Tuning a nanobody against a sigma-70 region 4 protein

The starting design is a 126-residue nanobody that the modelling cannot place on its target with any confidence. That target is an RNA polymerase sigma-70 region 4 domain-containing protein from the Patescibacteria group. All structures and outcomes here come from prediction, and no affinity has been measured.

Target: MSSKANKTVGYLLSLIKSSDKLNAREKDILTGRIKGETLKKIGKRYEVTAERIRQKEEEAILKLKKNIYQLILFSKLDNKINK

Starting nanobody: QVQLVESGGGLVQAGDSLRLSCAASGRTFLINAIAWFRQAPGKEREFVAAIKWLGSSTYYADSVRGRFTISKDNAKNTVNLRMNSLKSEDTAIYYCAAQSILQLVVSPDPEEYDYWGQGTQVTVSS

Computed backbone of the complex, before any changes:
């Protein structure tokens, strides 16, 4: 992962951690997803379905939509696939 | 919630062209990339092509580079796959899939895609 990708991940994690719009569970879900956890794994942790976690993730992203979008738009991440 | 619906599959002869479409609806702000995958009988799903939802970056599997073109129409929220010079080896069910905006990096791994369409059959006869 390039140093730019690491900075973008770091900024996104910091944004989530510092948010006063998200509760602790919402922060845990988003953080886990950014770090590569599957919806199924998170669901097992909370004893709910992967679909329930997807719904919760969606609700949490909506609360931070503008800030997440700005970070994504300005990032230039290398891909796992050649262009 | 994101919904994806494929269309445009069919039966064609080798050398023909075909255009697949993927209509995205719902909360499309959740999408990082839309990709096409294909699955031939008895084989695993194979990455074909992807396009970033924001911006215009495109990505192709080596087996289709130069023959297939992925594009999008932002006004219609559709992603299109133009398939030229079709071969019998291209016969498969073609799926469009969407990757979560939190996953940041476009991937060829189907397990990194959270939303899937129903698939559309493409059959290339010799």
């Amino acid at each position: 992962m390039s140093s730019k990708a690491n900075k973008t991940v770091g900024y996104l994690l910091s944004l989530i951690k510092s948010s006063d719009k998200l509760n602790a569970r919402e922060k845990d879900i988003l953080t886990g997803r950014i770090k590569g956890e599957t919806l199924k794994k998170i669901g097992k942790r909370y004893e709910v379905t992967a679909e329930r976690i997807r719904q919760k993730e969606e609700e949490a992203i909506l609360k931070l939509k503008k800030n997440i979008y700005q970070l994504i738009l300005f990032s230039k991440l290398d891909n796992k696939i050649n262009k | 919630q994101v919904q994806l619906v494929e269309s445009g599959g069919g039966l064609v002869q080798a050398g023909d062209s075909l255009r697949l479409s993927c209509a995205a609806s719902g909360r499309t702000f959740l999408i990082n990339a839309i990709a096409w995958f294909r699955q031939a009988p008895g084989k695993e799903r194979e990455f074909v092509a992807a396009i970033k939802w924001l911006g215009s970056s495109t990505y192709y599997a080596d087996s289709v580079r130069g023959r297939f073109t992925i594009s999008k129409d932002n006004a219609k929220n559709t992603v299109n796959l133009r398939m030229n010079s079709l071969k019998s080896e291209d016969t498969a069910i073609y799926y469009c899939a969407a990757q979560s905006i939190l996953q940041l990096v476009v991937s060829p791994d189907p397990e990194e895609y959270d939303y899937w369409g129903q698939g559309t059959q493409v059959t290339v006869s010799s």

Residues are numbered sequentially along each chain, not by an antibody scheme. Every mutation is in the nanobody, and each mutant is compared with the working design, the best so far.

What happens with Phe29→Glu in CDR1 and Val106→Ser in CDR3? Neither original residue has reliable contacts to describe. The mutant scores below the starting design and is dropped. It too has no settled pose, so the effects of removing these two hydrophobic side chains cannot be explained or separated.

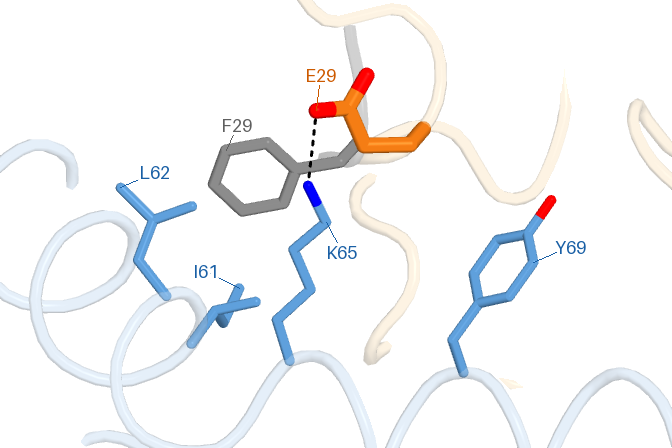
Phe29→Glu beside target Ile61, Leu62, Lys65 and Tyr69, with the old side chain gray, the new one orange and target residues blue. The close-ups each come from a single predicted structure, whose polar contacts are dashed; the text counts only contacts that most of the models share.

How about Leu30→Lys, in CDR1? This leucine has no known partners either. Computed binding goes down, so the leucine stays. The placement remains uncertain, leaving no contacts to explain why a positive charge fares worse.

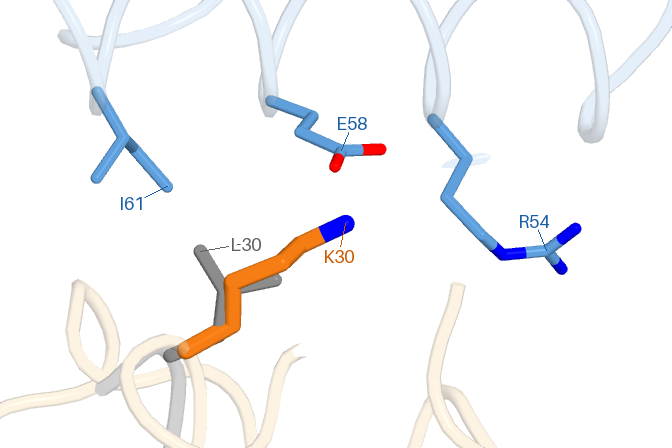
Leu30→Lys with target Arg54, Glu58 and Ile61.

And Leu30→Met, at the same unplaced position? This is a predicted gain, and the mutant becomes the working design. A credible pose appears, with Met30 lying against target Glu57, Glu58 and Ile61. Methionine is hydrophobic like leucine but unbranched and more flexible, which may let it settle along this helix.

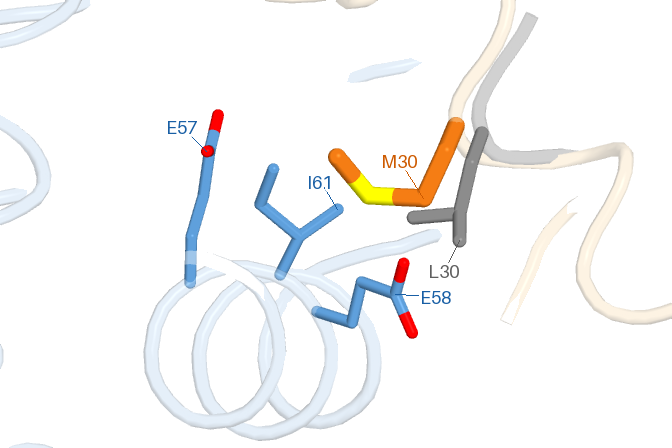
Leu30→Met with target Glu57, Glu58 and Ile61.

What does Met30→Glu do to that contact with target Glu57, Glu58 and Ile61? Computed binding drops steeply, and Met30 is kept. The pose becomes uncertain again, plausibly because a negative charge is repelled by the two target glutamates and makes a poor partner for isoleucine.

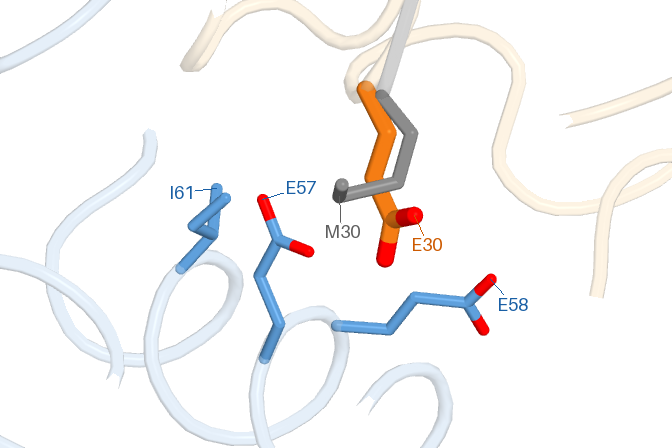
Met30→Glu, laid onto the earlier design's pose, with target Glu57, Glu58 and Ile61.

How does Leu102→Phe fare in CDR3? The leucine nestles among target Leu30, Ile34, Glu57 and Ile61. The result is a large predicted loss, and the leucine remains. With no trustworthy pose for the mutant, the cause is unclear, though the larger ring may be hard to seat in this particular design.

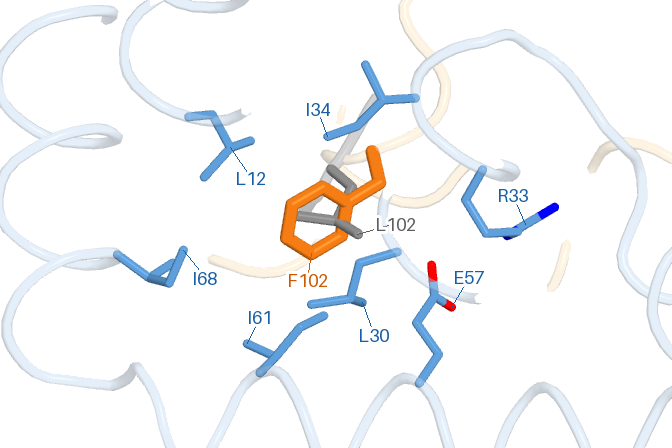
Leu102→Phe with target Leu12, Leu30, Arg33, Ile34, Glu57, Ile61 and Ile68.

What about Asp114→Asn, also in CDR3? The aspartate forms a salt bridge with target Arg33, touches Leu39 and makes a backbone hydrogen bond to Arg54. The mutant scores about level with the working design and is not adopted. Asn114 hydrogen bonds to target Arg33 and Glu57 and rests against Arg54. Other contacts reshuffle, with the nanobody's Phe29 losing its hydrogen bond to target Tyr69, and the changes seem to cancel.

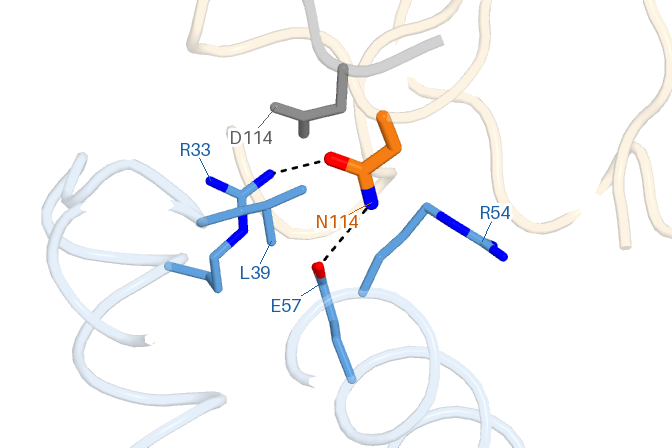
Asp114→Asn with target Arg33, Leu39, Arg54 and Glu57.

What comes of pairing Leu104→Gln with Glu112→Gln in CDR3? Leu104 touches target Thr8, Val9, Leu12 and Leu77, while Glu112 has no lasting contact. Computed binding goes up, and both mutations are carried forward. The pose shifts: Gln104 keeps target Thr8, Val9 and Leu12, and Gln112 grazes the target loop at Gly36 and Thr38. Removing a negative charge near that loop, which includes Glu37, may help, but this mutant cannot divide the credit.

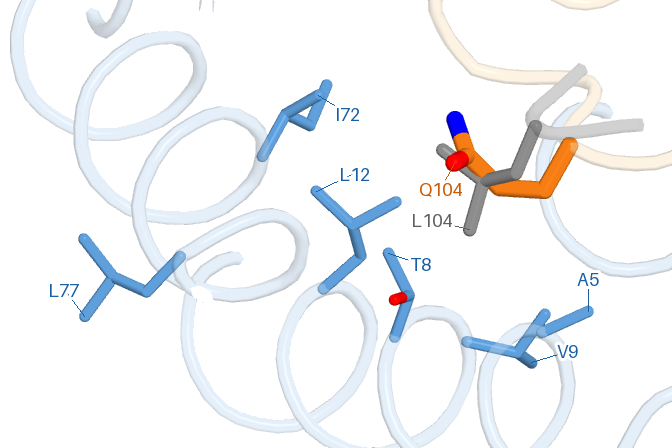
Leu104→Gln with target Ala5, Thr8, Val9, Leu12, Ile72 and Leu77.

What is the effect of Thr28→His in CDR1 with Glu111→Asp in CDR3? The old residues only brush target Tyr69 and Thr38, respectively. The pair scores below the working design and is discarded. His28 finds no steady partner, while Asp111 meets target Thr38 and forms a salt bridge with Lys40. Meanwhile the nanobody's Met30 loses target Glu57 and its Leu102 loses target Arg33, which may outweigh the new bridge.

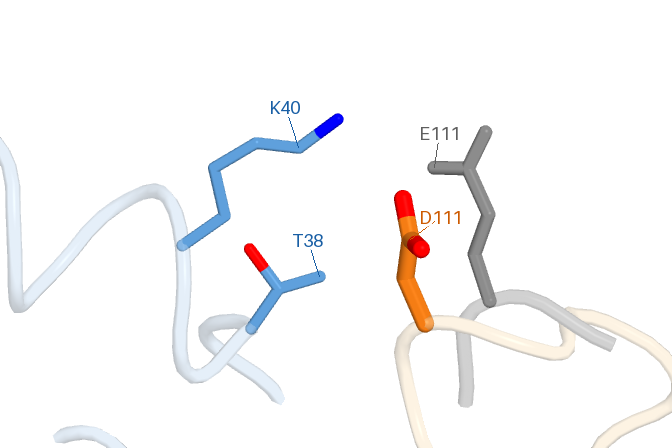
Glu111→Asp with target Thr38 and Lys40.

What does Met30→Ala reveal? The methionine still spans target Glu57, Glu58 and Ile61. The answer is a predicted loss, so it stays. Ala30 makes no steady contact, suggesting that this position needs reach as well as hydrophobic character.

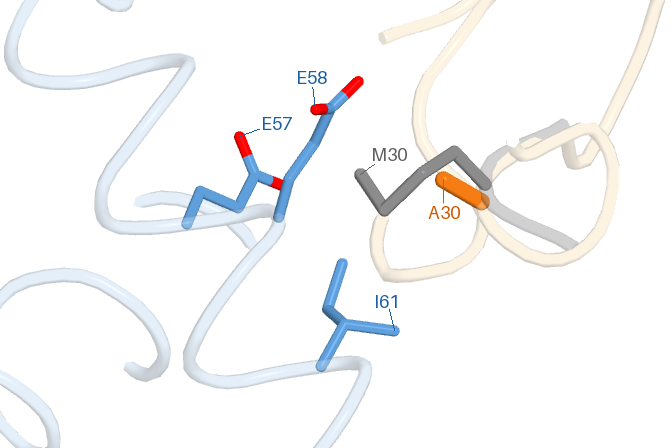
Met30→Ala with target Glu57, Glu58 and Ile61.

Where does Phe29→Leu lead? The ring lies against target Ile61, Leu62, Lys65 and Tyr69, and the residue's backbone hydrogen bonds to Tyr69. Computed binding falls sharply, and Phe29 is retained. Of those partners, Leu29 keeps only Tyr69, without the hydrogen bond. A broad aromatic ring probably covers this stretch of helix in a way the smaller leucine cannot.

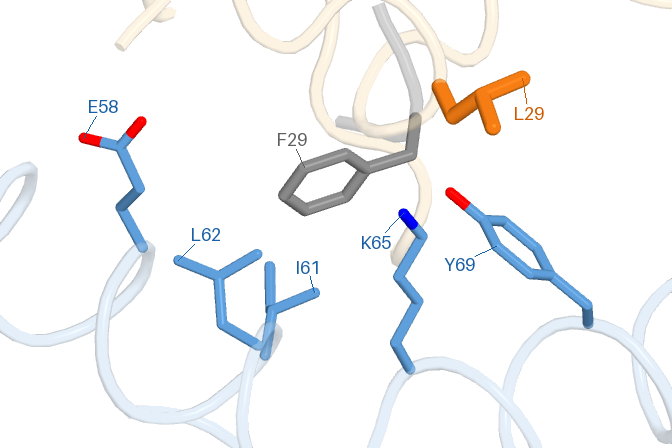
Phe29→Leu with target Glu58, Ile61, Leu62, Lys65 and Tyr69.

How about Arg27→Lys in CDR1? The arginine makes a salt bridge with target Glu58. Computed binding is essentially unchanged, and the working design keeps Arg27. Lys27 touches Glu58 without forming the bridge, which suggests the bridge contributes little.

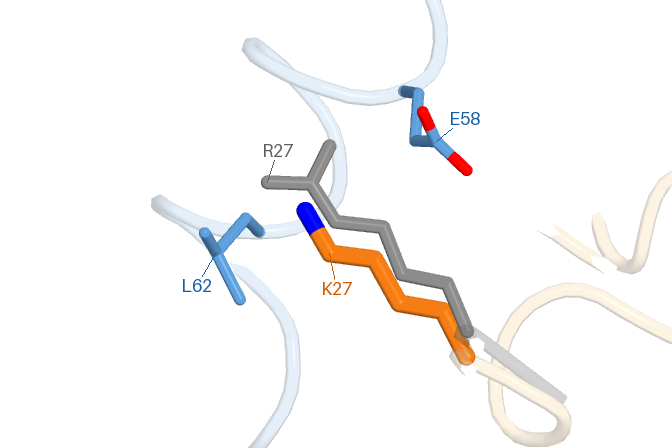
Arg27→Lys with target Glu58 and Leu62.

What does Asp114→Asn do now that the nanobody carries Gln104 and Gln112? Here the aspartate bridges to target Arg33 and touches Leu39, but also sits near the negatively charged Glu57. This time the mutant scores above the working design and replaces it. Asn114 again hydrogen bonds to target Arg33 and Glu57 and leans on Arg54. The shifted pose seems to have left the aspartate facing a repulsion, which a neutral amide relieves while still serving both charged neighbours.

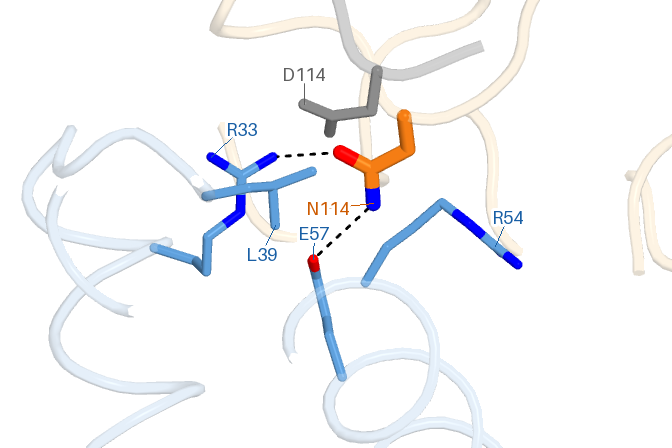
Asp114→Asn with target Arg33, Leu39, Arg54 and Glu57.

What happens when Asn32→Gly in CDR1 accompanies Leu102→Phe? Asn32 has no steady contact, and Leu102 sits among target Leu30, Ile34, Glu57 and Ile61. Computed binding goes up, and both join the working design. Gly32 has no lasting partner, but Phe102 reaches into a hydrophobic pocket of target Leu12, Ile16, Leu30, Ile34, Ile61 and Leu64. The nanobody's Leu54 also gains target Leu71, and its Ile101 gains target Ile68.

The same phenylalanine brought a large predicted loss earlier. Glycine may give the loops room to seat it, or the mutations adopted in between may have prepared the pose. Neither new mutation can claim the gain alone.

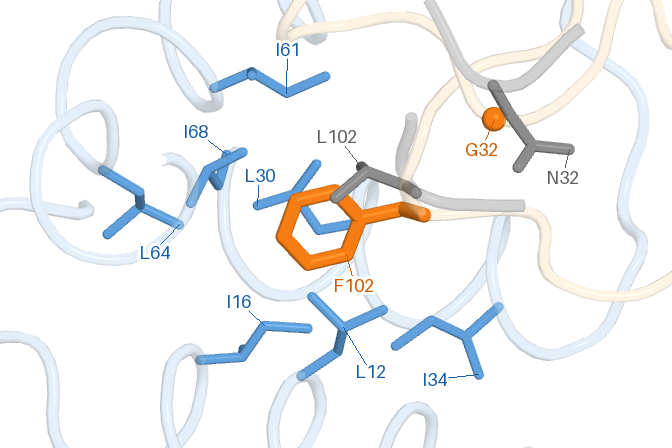
Leu102→Phe and Asn32→Gly with target Leu12, Ile16, Leu30, Ile34, Ile61, Leu64 and Ile68.

What of Gln103→Trp with Tyr115→Asn, both in CDR3? Gln103 touches and hydrogen bonds to target Arg33, while Tyr115 lies against target Arg54 and hydrogen bonds to Glu58. The mutant scores far below the working design and is set aside. Trp103 contacts target Arg33, Gly36 and Glu37 but loses the hydrogen bond, and Asn115 has no steady partner. The nanobody's Ile101, Phe102 and Gln104 also shed contacts. Either the bulky tryptophan or the missing tyrosine could be responsible, or both.

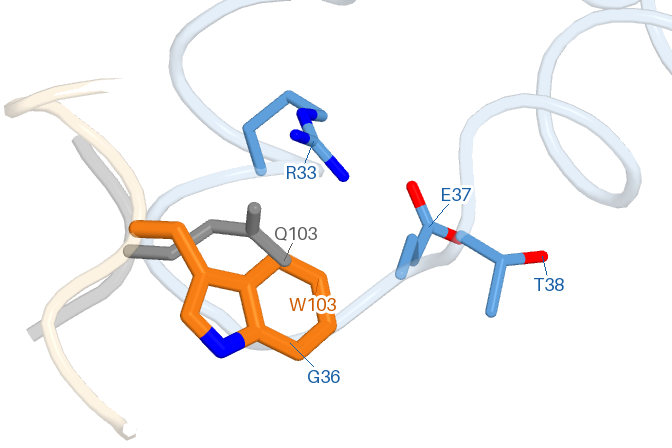
Gln103→Trp with target Arg33, Gly36, Glu37 and Thr38.

What about Gln112→Glu, restoring the original residue? The glutamine now touches target Thr38, hydrogen bonds to the backbone of Gly36, and uses its own backbone to bond with Arg33. The reversal is a predicted loss, so Gln112 stays. Glu112 keeps the Arg33 and Thr38 contacts but loses Gly36, probably because a carboxylate cannot donate a hydrogen bond as an amide can. This supports a role for Gln112 in its own right.

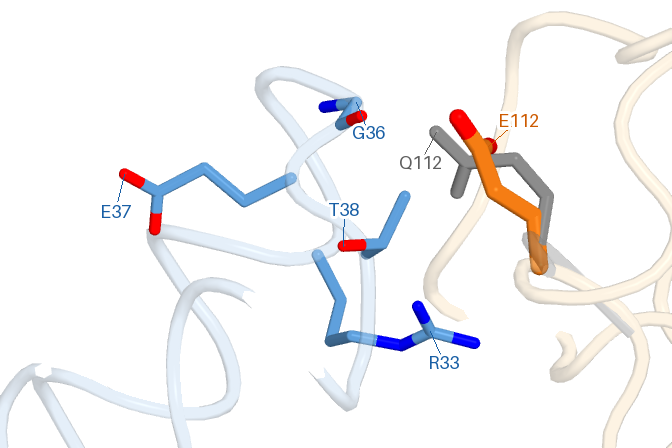
Gln112→Glu with target Arg33, Gly36, Glu37 and Thr38.

Does Asp109→Leu in CDR3 make a difference? The aspartate only skims target Thr38. Computed binding holds roughly steady, and the mutation is not kept. Leu109 has no persistent contact, so this position probably lies too far out to matter much.

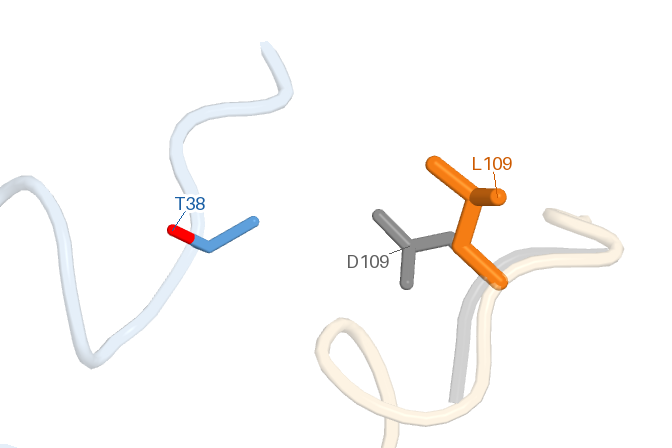
Asp109→Leu with target Thr38.

How do Arg27→Asn and Ser100→Thr fare together? Arg27 now rests on target Leu62, and Ser100, in CDR3, hydrogen bonds to target Glu57. The mutant scores about even with the working design, which stays as it is. Asn27 grazes target Glu58 and Leu62. Thr100 keeps the hydrogen bond and adds contact with target Glu57 and Ile61, but the neighbouring Ile101 loses Ile61, so this may be a simple trade.

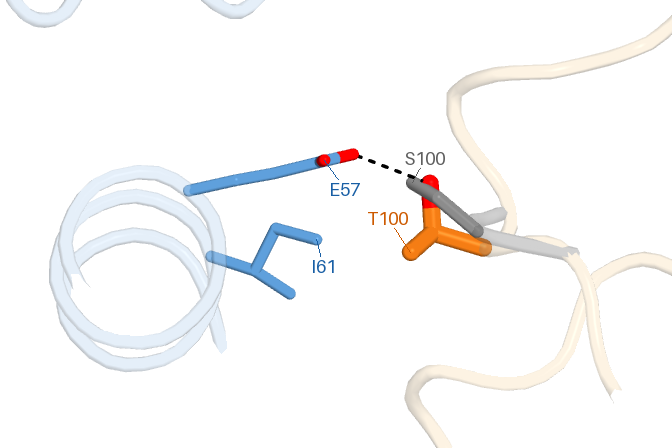
Ser100→Thr with target Glu57 and Ile61.

The best design overall therefore carries Leu30→Met, Asn32→Gly, Leu102→Phe, Leu104→Gln, Glu112→Gln and Asp114→Asn. It scores far above the start and has a confidently predicted interface.

Final nanobody: QVQLVESGGGLVQAGDSLRLSCAASGRTFMIGAIAWFRQAPGKEREFVAAIKWLGSSTYYADSVRGRFTISKDNAKNTVNLRMNSLKSEDTAIYYCAAQSIFQQVVSPDPEQYNYWGQGTQVTVSS

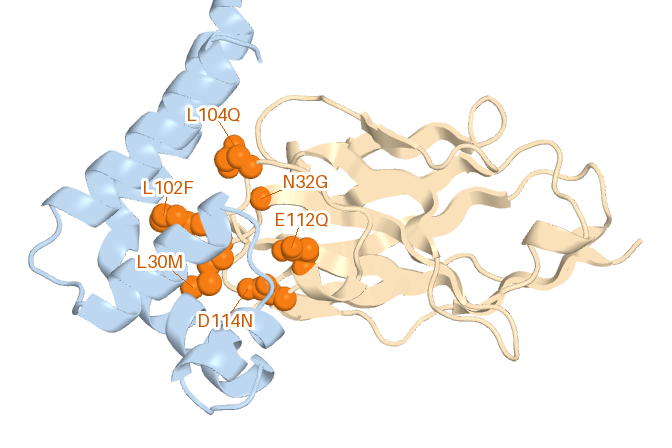
The final complex, with the target pale blue, the nanobody pale orange and side chains that differ from the start as orange spheres.

For this target, the predictions favor hydrophobic coverage of the helices around its Ile61. In the nanobody, that means an aromatic ring at position 29 against target Leu62, Lys65, Ile68 and Tyr69, and a long, flexible, uncharged methionine at 30. Phenylalanine at 102 fills the pocket between target Leu12 and Leu64, though it is favored only alongside Gly32 and the other adopted mutations. The nanobody's Ile101 and Leu54 extend the hydrophobic surface.

Along the charged edge, the predictions favor neutral hydrogen bonders in the nanobody: Gln112 for the target loop at Gly36, and Asn114 between target Arg33 and Glu57. The final pose also uses Ser100 for target Glu57, Gln103 for Arg33, and Tyr115 for Arg54 and Glu58. Nanobody positions 27 and 109 look tolerant. The computed results argue against shrinking 29 or 30, putting a charge at 30, restoring the acids at 112 or 114 in this pose, or replacing Gln103 and Tyr115 together with tryptophan and asparagine.